An aspartate lies on the strands of this target, its negative charge close to a patch of aromatic side chains. The target is a DUF481 domain-containing protein (possibly just one domain of it) from an unclassified member of candidate division Zixibacteria, and facing it is a helical minibinder of 83 residues.

Target sequence: MSKLQAISLTLLLLWALSLQAGELDFQQITNEISVYQNLFDDGGDAGQTLQIVSINSVKILTWFNVEFTYDFNRDLARKGKDDYYYELGVVKPVWRKISLNYQRVDGTFLEKPFNQIGVRYSF

Starting binder: ESPAQRRLRSLEYIVQFYANRVEQFRSMGGSMAKAVQFFRDRLRQSIDQLRAFSAENAAKGNLSEEDQARAAEVLREGAEKLQ

Co-folded model of the target and the binder:
């Protein structure tokens, strides 16, 4: 499959999914890309940073929510100095204000990925 | 609900999100010091954003007294987690 065919198929699938948006309730909390010039208090050059912050939730009908977060930092002055962190999870309402949740967590400052399984009370 | 009120609620959520992550990793002990620092930096940034947005829109008359009081409480609680 050519790159052009793969790109076209992907765009078609995304368009088809958008037609079903009524079954998905996408809530964008934030999606940001920033570039910073860092300065010490005396105005001295403390480097530059590329930052991504992404926090989103998608409600799948009335069944459950998918929650996704992604944080990224790159030191633009130094090669290979990237930090990232993400959470990908599912929240299933089970009774009144109580939900069961699972999420997978990983990031550069963690020794290894881990899973969280829990109960959420919403008020 | 106005666009300003919706954005206010999103900024409040972001502050609370990062405050919770600071507490989570802090409770996991010293091995998570880098994680705690990462989320403290994000929390500080999100507090600054909420404070600026709230002040600007309150001055413009875009926020109710209830909205302003709620945002102030979120800011106070977030600042406590930075310490």
């Amino acid at each position: 499959m050519s790159k052009l065919q793969a790109i076209s198929l992907t765009l078609l699938l995304l368009w088809a999914l958008s037609l079903q948006a009524g079954e998905l309730d996408f809530q964008q909390i934030t999606n940001e890309i920033s570039v910073y010039q860092n300065l010490f208090d005396d105005g001295g050059d403390a480097g530059q940073t590329l930052q991504i912050v992404s926090i989103n939730s998608v409600k799948i009908l009335t069944w459950f929510n998918v929650e996704f977060t992604y944080d990224f930092n790159r030191d633009l002055a130094r090669k290979g100095k990237d930090d990232y962190y993400y959470e990908l999870g599912v929240v299933k309402p089970v009774w009144r204000k109580i939900s069961l949740n699972y999420q997978r967590v990983d990031g550069t400052f963690l020794e290894k990925p881990f899973n969280q399984i829990g109960v959420r009370y919403s008020f | 609900e106005s666009p300003a009120q919706r954005r206010l609620r999103s900024l409040e959520y972001i502050v609370q999100f990062y405050a919770n992550r600071v507490e989570q990793f802090r409770s996991m002990g010293g091995s998570m010091a880098k994680a705690v620092q990462f989320f403290r930096d994000r929390l500080r940034q999100s507090i600054d954003q909420l404070r600026a947005f709230s002040a600007e829109n309150a001055a413009k008359g875009n926020l109710s007294e209830e909205d302003q009081a709620r945002a102030a409480e979120v800011l106070r609680e977030g600042a406590e987690k930075l310490q």

All structures and outcomes here are computed, and no affinity is measured. Each step makes replacements in the binder and is compared with the running best.

Problem: Binder Tyr13 and Phe17, in helix 1, rest on target Ile29 and on Ile55 and Thr69 respectively, while Gln49 in helix 2 grazes target Glu32. How does Tyr13→Thr/Phe17→Asn/Gln49→Lys affect the predicted favourability of binding?

Solution: It goes up, and this becomes the running best. Thr13 meets target Gln28 and Ile55, Asn17 keeps Ile55, and Lys49 gains a salt bridge to Glu32 and a hydrogen bond to Tyr36. The charge pairing plausibly helps, but no single replacement can claim the credit.

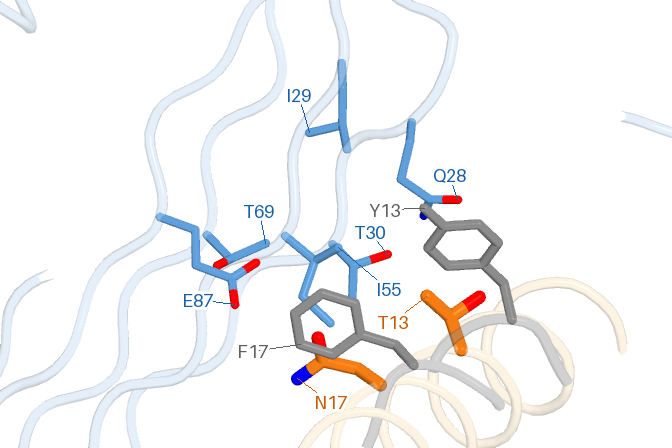
Tyr13→Thr and Phe17→Asn near target Gln28, Ile29, Ile55 and Thr69, with old side chains gray, new ones orange and target residues blue. The close-ups each come from a single predicted structure, whose polar contacts are dashed; the text follows the consensus of the predictions, so the two can differ.

Problem: Binder Gln24 in helix 1 brushes target Tyr85, Glu87 and Gln116. Arg42 in helix 2 pairs with target Asp71, leans on Gln51 and hydrogen-bonds to the Phe72 backbone. Is Gln24→Glu/Arg42→Val expected to enhance or reduce affinity?

Solution: It is expected to reduce it sharply, with no reliable bound arrangement emerging. Removing Asp71's partner and placing an acid near Glu87 could each be responsible.

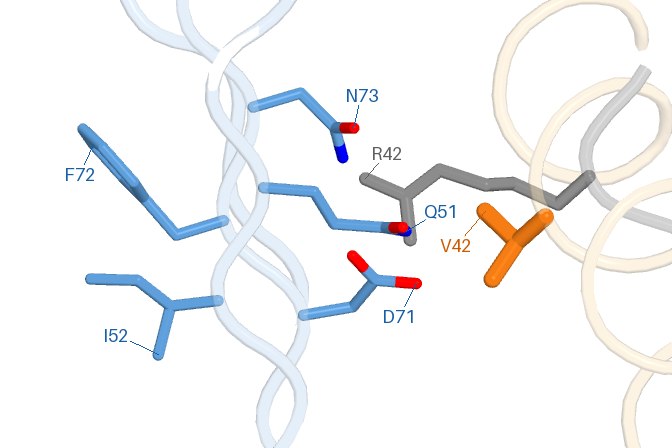
Arg42→Val beside target Gln51, Asp71 and Phe72.

Problem: Binder Phe25 in helix 1 nestles against target Tyr85, Leu110 and Phe114, and Met32 in the following loop also touches Leu110. Is the binder improved by Phe25→Leu/Met32→Ala?

Solution: It appears not; predicted binding is far worse, and the binder's placement becomes uncertain. Both side chains shrink, probably leaving this hydrophobic patch poorly covered.

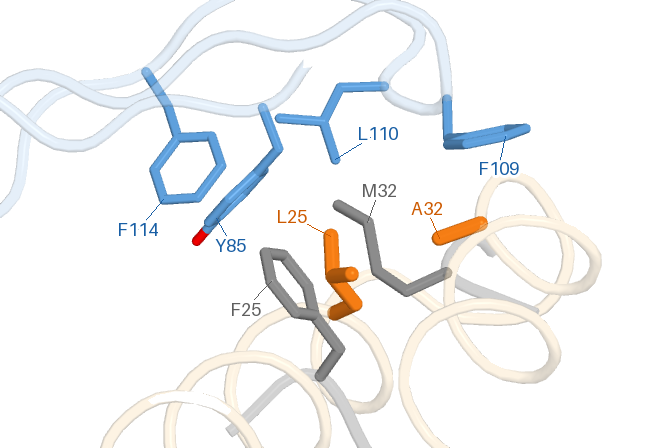
Phe25→Leu/Met32→Ala with target Tyr85, Phe109, Leu110 and Phe114.

Problem: What is the predicted binding outcome of Phe25→Tyr, which adds a hydroxyl to that same ring?

Solution: A reduction. Tyr25 hydrogen-bonds to target Tyr85 and keeps Phe114, but loses Leu110, and binder Arg42 sheds contacts too. The new bond may not repay the lost packing here.

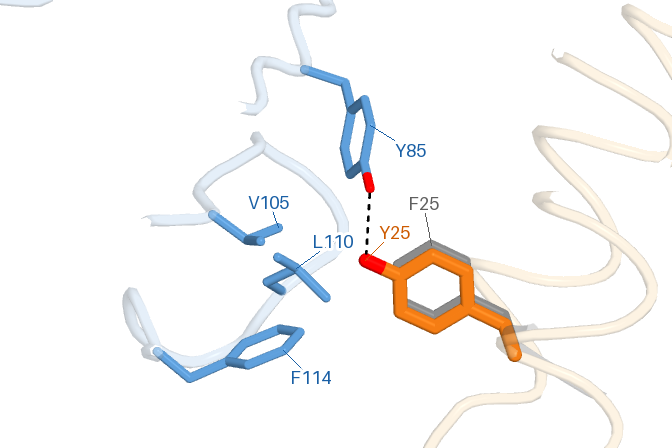
Phe25→Tyr among target Tyr85, Leu110 and Phe114.

Problem: Binder Ile14 in helix 1 sits against target Thr30, Glu32 and Val53. Is Ile14→Lys a gain-of-affinity replacement?

Solution: No, predicted affinity falls steeply. Lys14 forms a salt bridge with Glu32, but the packing disappears, as does binder Lys49's bridge to that glutamate. The design seems to trade a snug nonpolar contact for a charge pair it already has.

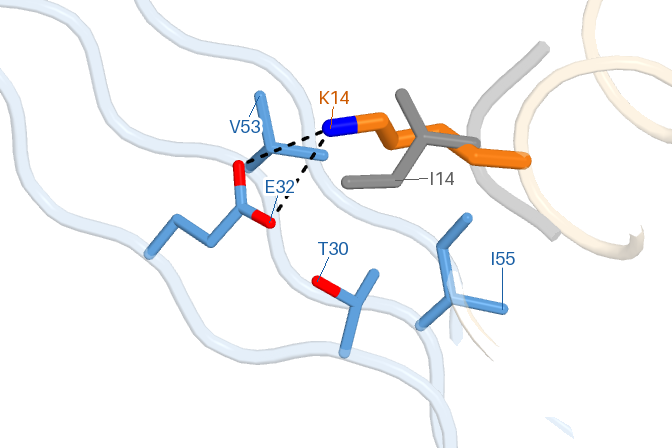
Ile14→Lys near target Thr30, Glu32 and Val53.

Problem: Binder Gln24 still only skims target Tyr85, Glu87 and Gln116. Suppose someone swaps in Gln24→Lys. Is that an upgrade for binding?

Solution: No, the prediction is more of a wash, and the running best stays. Lys24 pairs with Glu87 and hydrogen-bonds to Gln116, perhaps gaining no more than it pays to shed water.

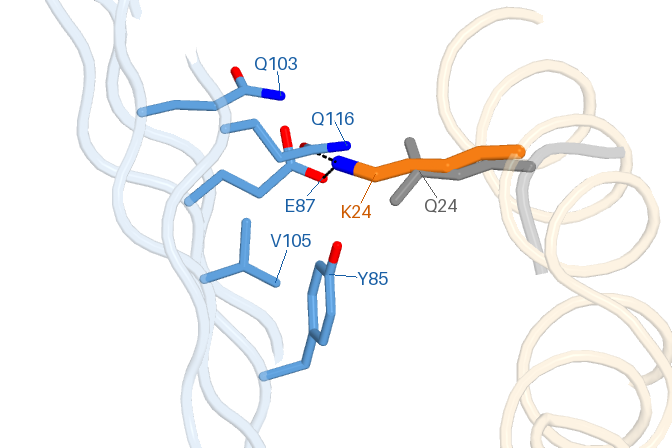
Gln24→Lys facing target Tyr85, Glu87 and Gln116.

Problem: Binder Gln24 and Phe25 flank target Tyr85, the first loosely and the second closely. How does Gln24→Lys/Phe25→Tyr affect the computed favourability of binding?

Solution: It is essentially unaffected, so neither is kept. Both residues repeat the contacts they make separately, but binder Arg42 holds on to its own this time. Tyrosine's cost apparently depends on its surroundings.

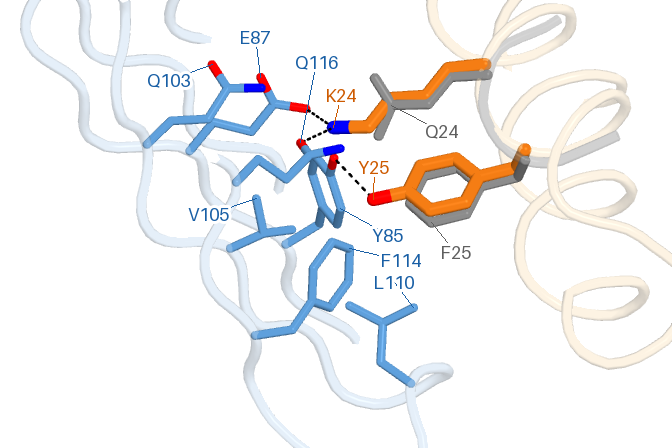
Gln24→Lys/Phe25→Tyr with target Tyr85, Glu87, Leu110, Phe114 and Gln116.

Problem: Binder Gln45 in helix 2 lies on target Tyr36 and hydrogen-bonds to Gln51, while Gln24 makes its light contacts near Glu87. Is Gln24→Lys/Gln45→Asp expected to enhance or reduce affinity?

Solution: A large reduction is expected, with no dependable complex. Since Lys24 alone is neutral, suspicion falls on Asp45, which is shorter than glutamine and brings negative charge to an acidic surface.

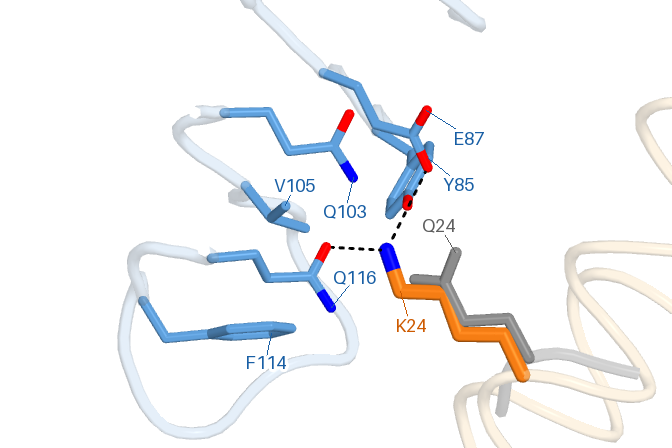
Gln24→Lys near target Tyr85, Glu87 and Gln116.

Problem: In helix 2, binder Phe38 covers target Asp71 and Phe109, and Lys49 engages Glu32 and Tyr36. Does Phe38→Ile/Lys49→Glu improve the binder?

Solution: It appears not; modelled binding worsens greatly and no convincing fit is found. Losing the broad ring could do this, as could turning attraction to Glu32 into repulsion.

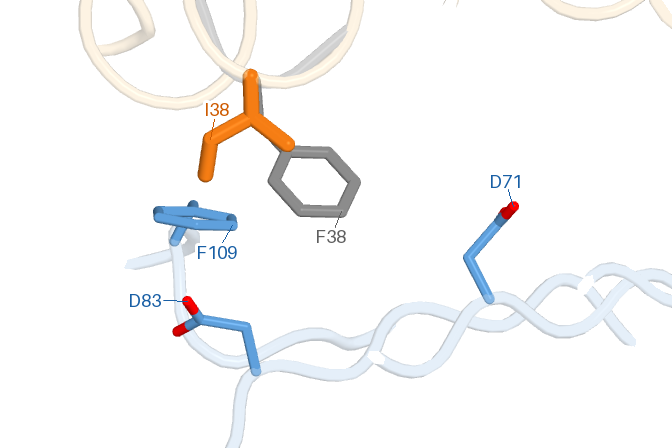
Phe38→Ile, laid onto the earlier design's pose, with target Asp71, Asp83 and Phe109.

Problem: Binder Arg21 in helix 1 pairs with target Glu87, hydrogen-bonds to Thr69 and rests on Tyr85. What is the predicted outcome of Arg21→Lys?

Solution: A large reduction in binding. Lys21 keeps Glu87 and Tyr85 but misses Thr69, and binder Met28 leaves target Phe114. Charge alone seems insufficient, perhaps because arginine's wide, flat tip reaches partners that lysine's amine cannot.

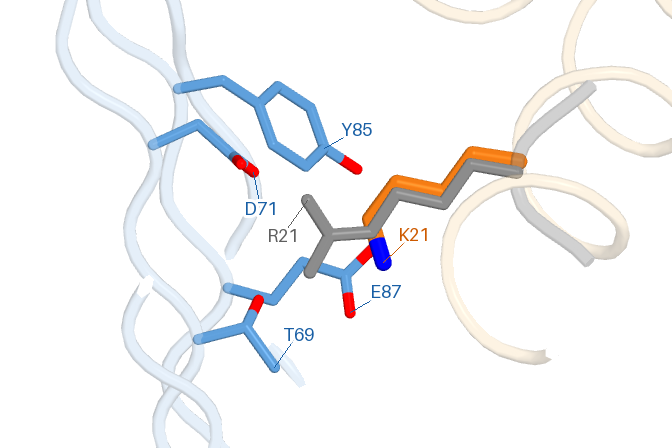
Arg21→Lys among target Thr69, Asp71, Tyr85 and Glu87.

Problem: Binder Ala35 in helix 2 touches target Phe109, and Gln24 hovers by Glu87. Is Gln24→Lys/Ala35→Gly a gain-of-affinity change?

Solution: Yes, predicted affinity improves, and both are carried forward. Lys24 engages target Glu87, Gln103 and Gln116. Gly35 has little contact with Phe109, but binder Phe25 now reaches that ring and Phe38 reaches Tyr85, although Arg42 loses its bridge to Asp71. As Lys24 alone is neutral, glycine probably matters, alone or with the lysine, perhaps by letting the rings settle closer.

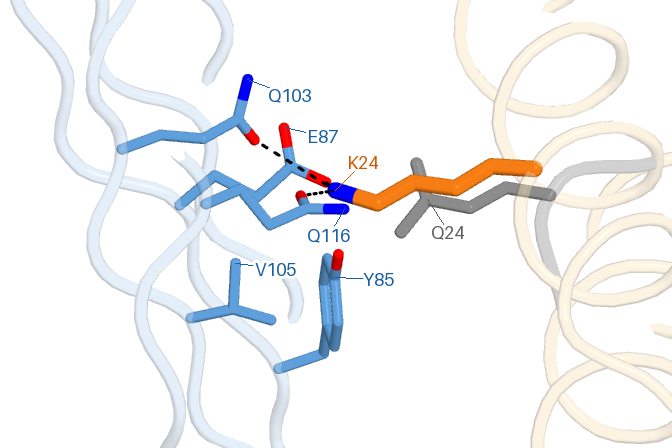
Gln24→Lys with target Glu87, Gln103 and Gln116.

Problem: Binder Tyr18 in helix 1 leans on target Asp71 and hydrogen-bonds to it. Would swapping in Tyr18→Arg be an upgrade?

Solution: Yes, a predicted upgrade and a new running best. Arg18 forms a salt bridge with Asp71, and binder Asn17 gains a hydrogen bond to target Thr69. A positive partner likely suits the carboxylate better than a neutral hydroxyl does.

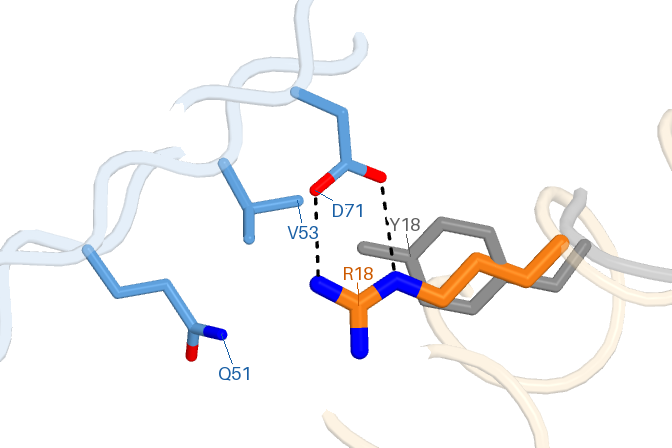
Tyr18→Arg near target Gln51, Val53 and Asp71.

Problem: Binder Gly35 lies just off target Phe109. How does Gly35→Tyr affect the predicted favourability of binding?

Solution: It goes far down, and the binder has no trustworthy placement. There is probably no room for a ring against this target loop, which fits the earlier gain when alanine gives way to glycine.

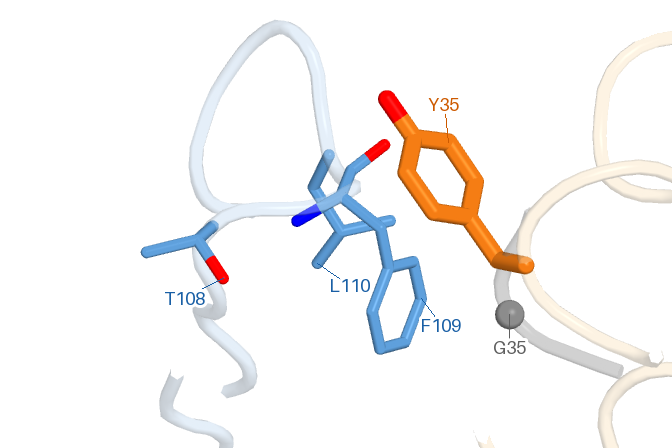
Gly35→Tyr, laid onto the earlier design's pose, beside target Thr108, Phe109 and Leu110.

Problem: Binder Asn17 contacts target Ile55 and Thr69, while Lys24 bonds to Tyr85, Glu87 and Gln116. Is Asn17→Asp/Lys24→Arg expected to enhance or reduce affinity?

Solution: It is expected to reduce it heavily. Asp17 loses the Thr69 bond and sits near the like charge of target Asp71, while Arg24 keeps Tyr85 and Glu87 but drops Gln116. Repulsion is a plausible cause, though neither replacement is tested alone.

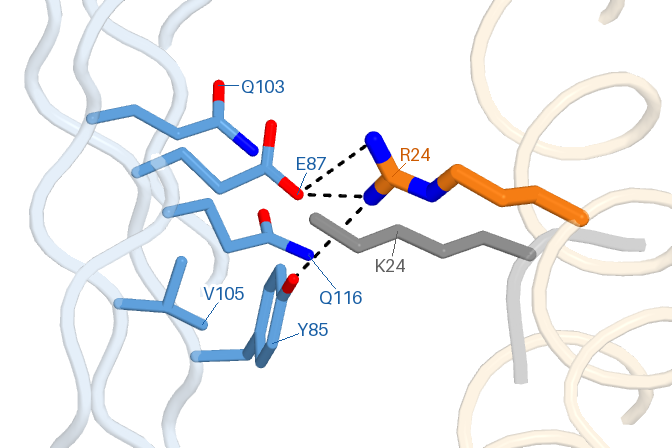
Lys24→Arg facing target Tyr85, Glu87 and Gln116.

Problem: In the running best, binder Arg42 forms salt bridges with target Asp71 and Asp83. Is the binder improved by Arg42→Met?

Solution: It appears not; predicted binding is much worse. The binder shifts, and Met42 lies against Asp71 and Tyr85. Methionine offers length without charge, which presumably serves these acids poorly.

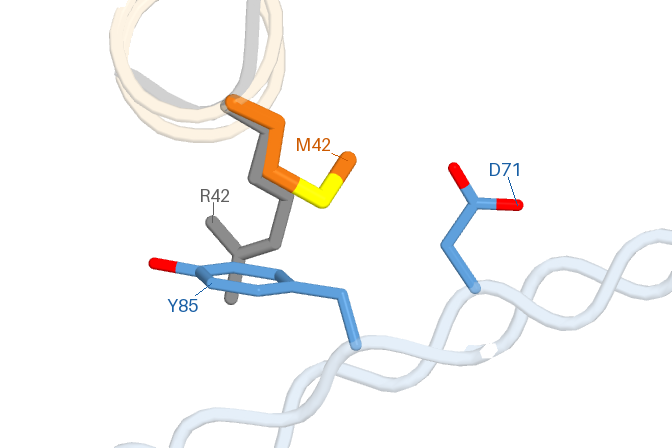
Arg42→Met near target Asp71 and Tyr85, with the old binder laid onto the new pose.

Problem: Binder Phe39 in helix 2 presses against target Tyr85 and Phe109. What is the computed binding outcome of Phe39→Ala?

Solution: A severe reduction, with no credible bound structure. A methyl group likely leaves a hole in the aromatic cluster.

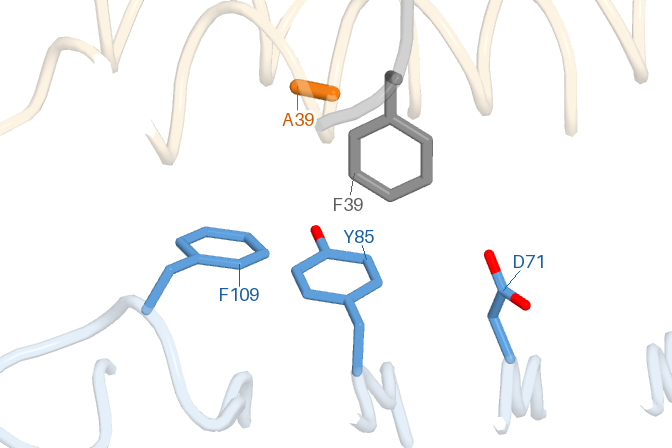
Phe39→Ala with target Asp71, Tyr85 and Phe109.

The best design overall carries Tyr13→Thr/Phe17→Asn/Tyr18→Arg/Gln24→Lys/Ala35→Gly/Gln49→Lys. It is predicted to bind far better than the start, with a confidently modelled interface.

Final binder: ESPAQRRLRSLETIVQNRANRVEKFRSMGGSMAKGVQFFRDRLRQSIDKLRAFSAENAAKGNLSEEDQARAAEVLREGAEKLQ

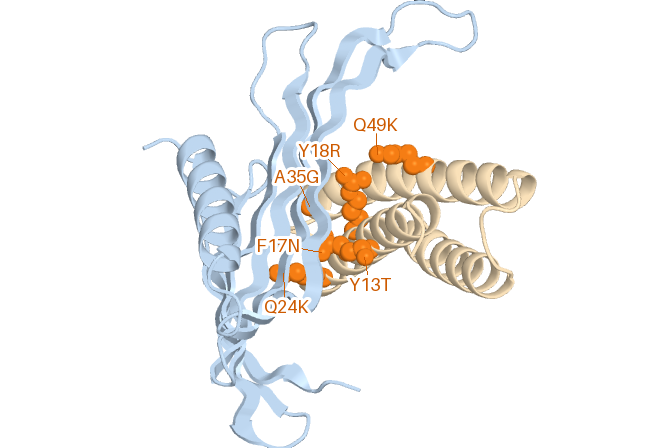
The whole final complex, with the target pale blue, the binder pale orange and side chains that differ from the start as orange spheres.

For this target, the predictions favor positive charges facing its acids: binder Arg18 and Arg42 at Asp71, with Arg42 also reaching Asp83, and Arg21 at Glu87, where lysine is a poor substitute. Binder Lys24 at Glu87 and Lys49 at Glu32 fit the pattern, though their gains come only alongside other replacements.

They also favor close nonpolar packing, with binder Phe25, Phe38 and Phe39 around target Tyr85 and Phe109, Met28 on Phe114, Met32 on Leu110, and Ile14 on Thr30 and Val53. Binder position 35 should stay tiny, and neutral polar side chains serve at 13, 17 and 45.

The things to avoid are bulk at 35, smaller side chains in the aromatic cluster, and a charge that displaces the packing at 14. Added acids are suspect too: every variant with one, at binder position 17, 24, 45 or 49, is predicted to bind far worse, although each also carries another replacement.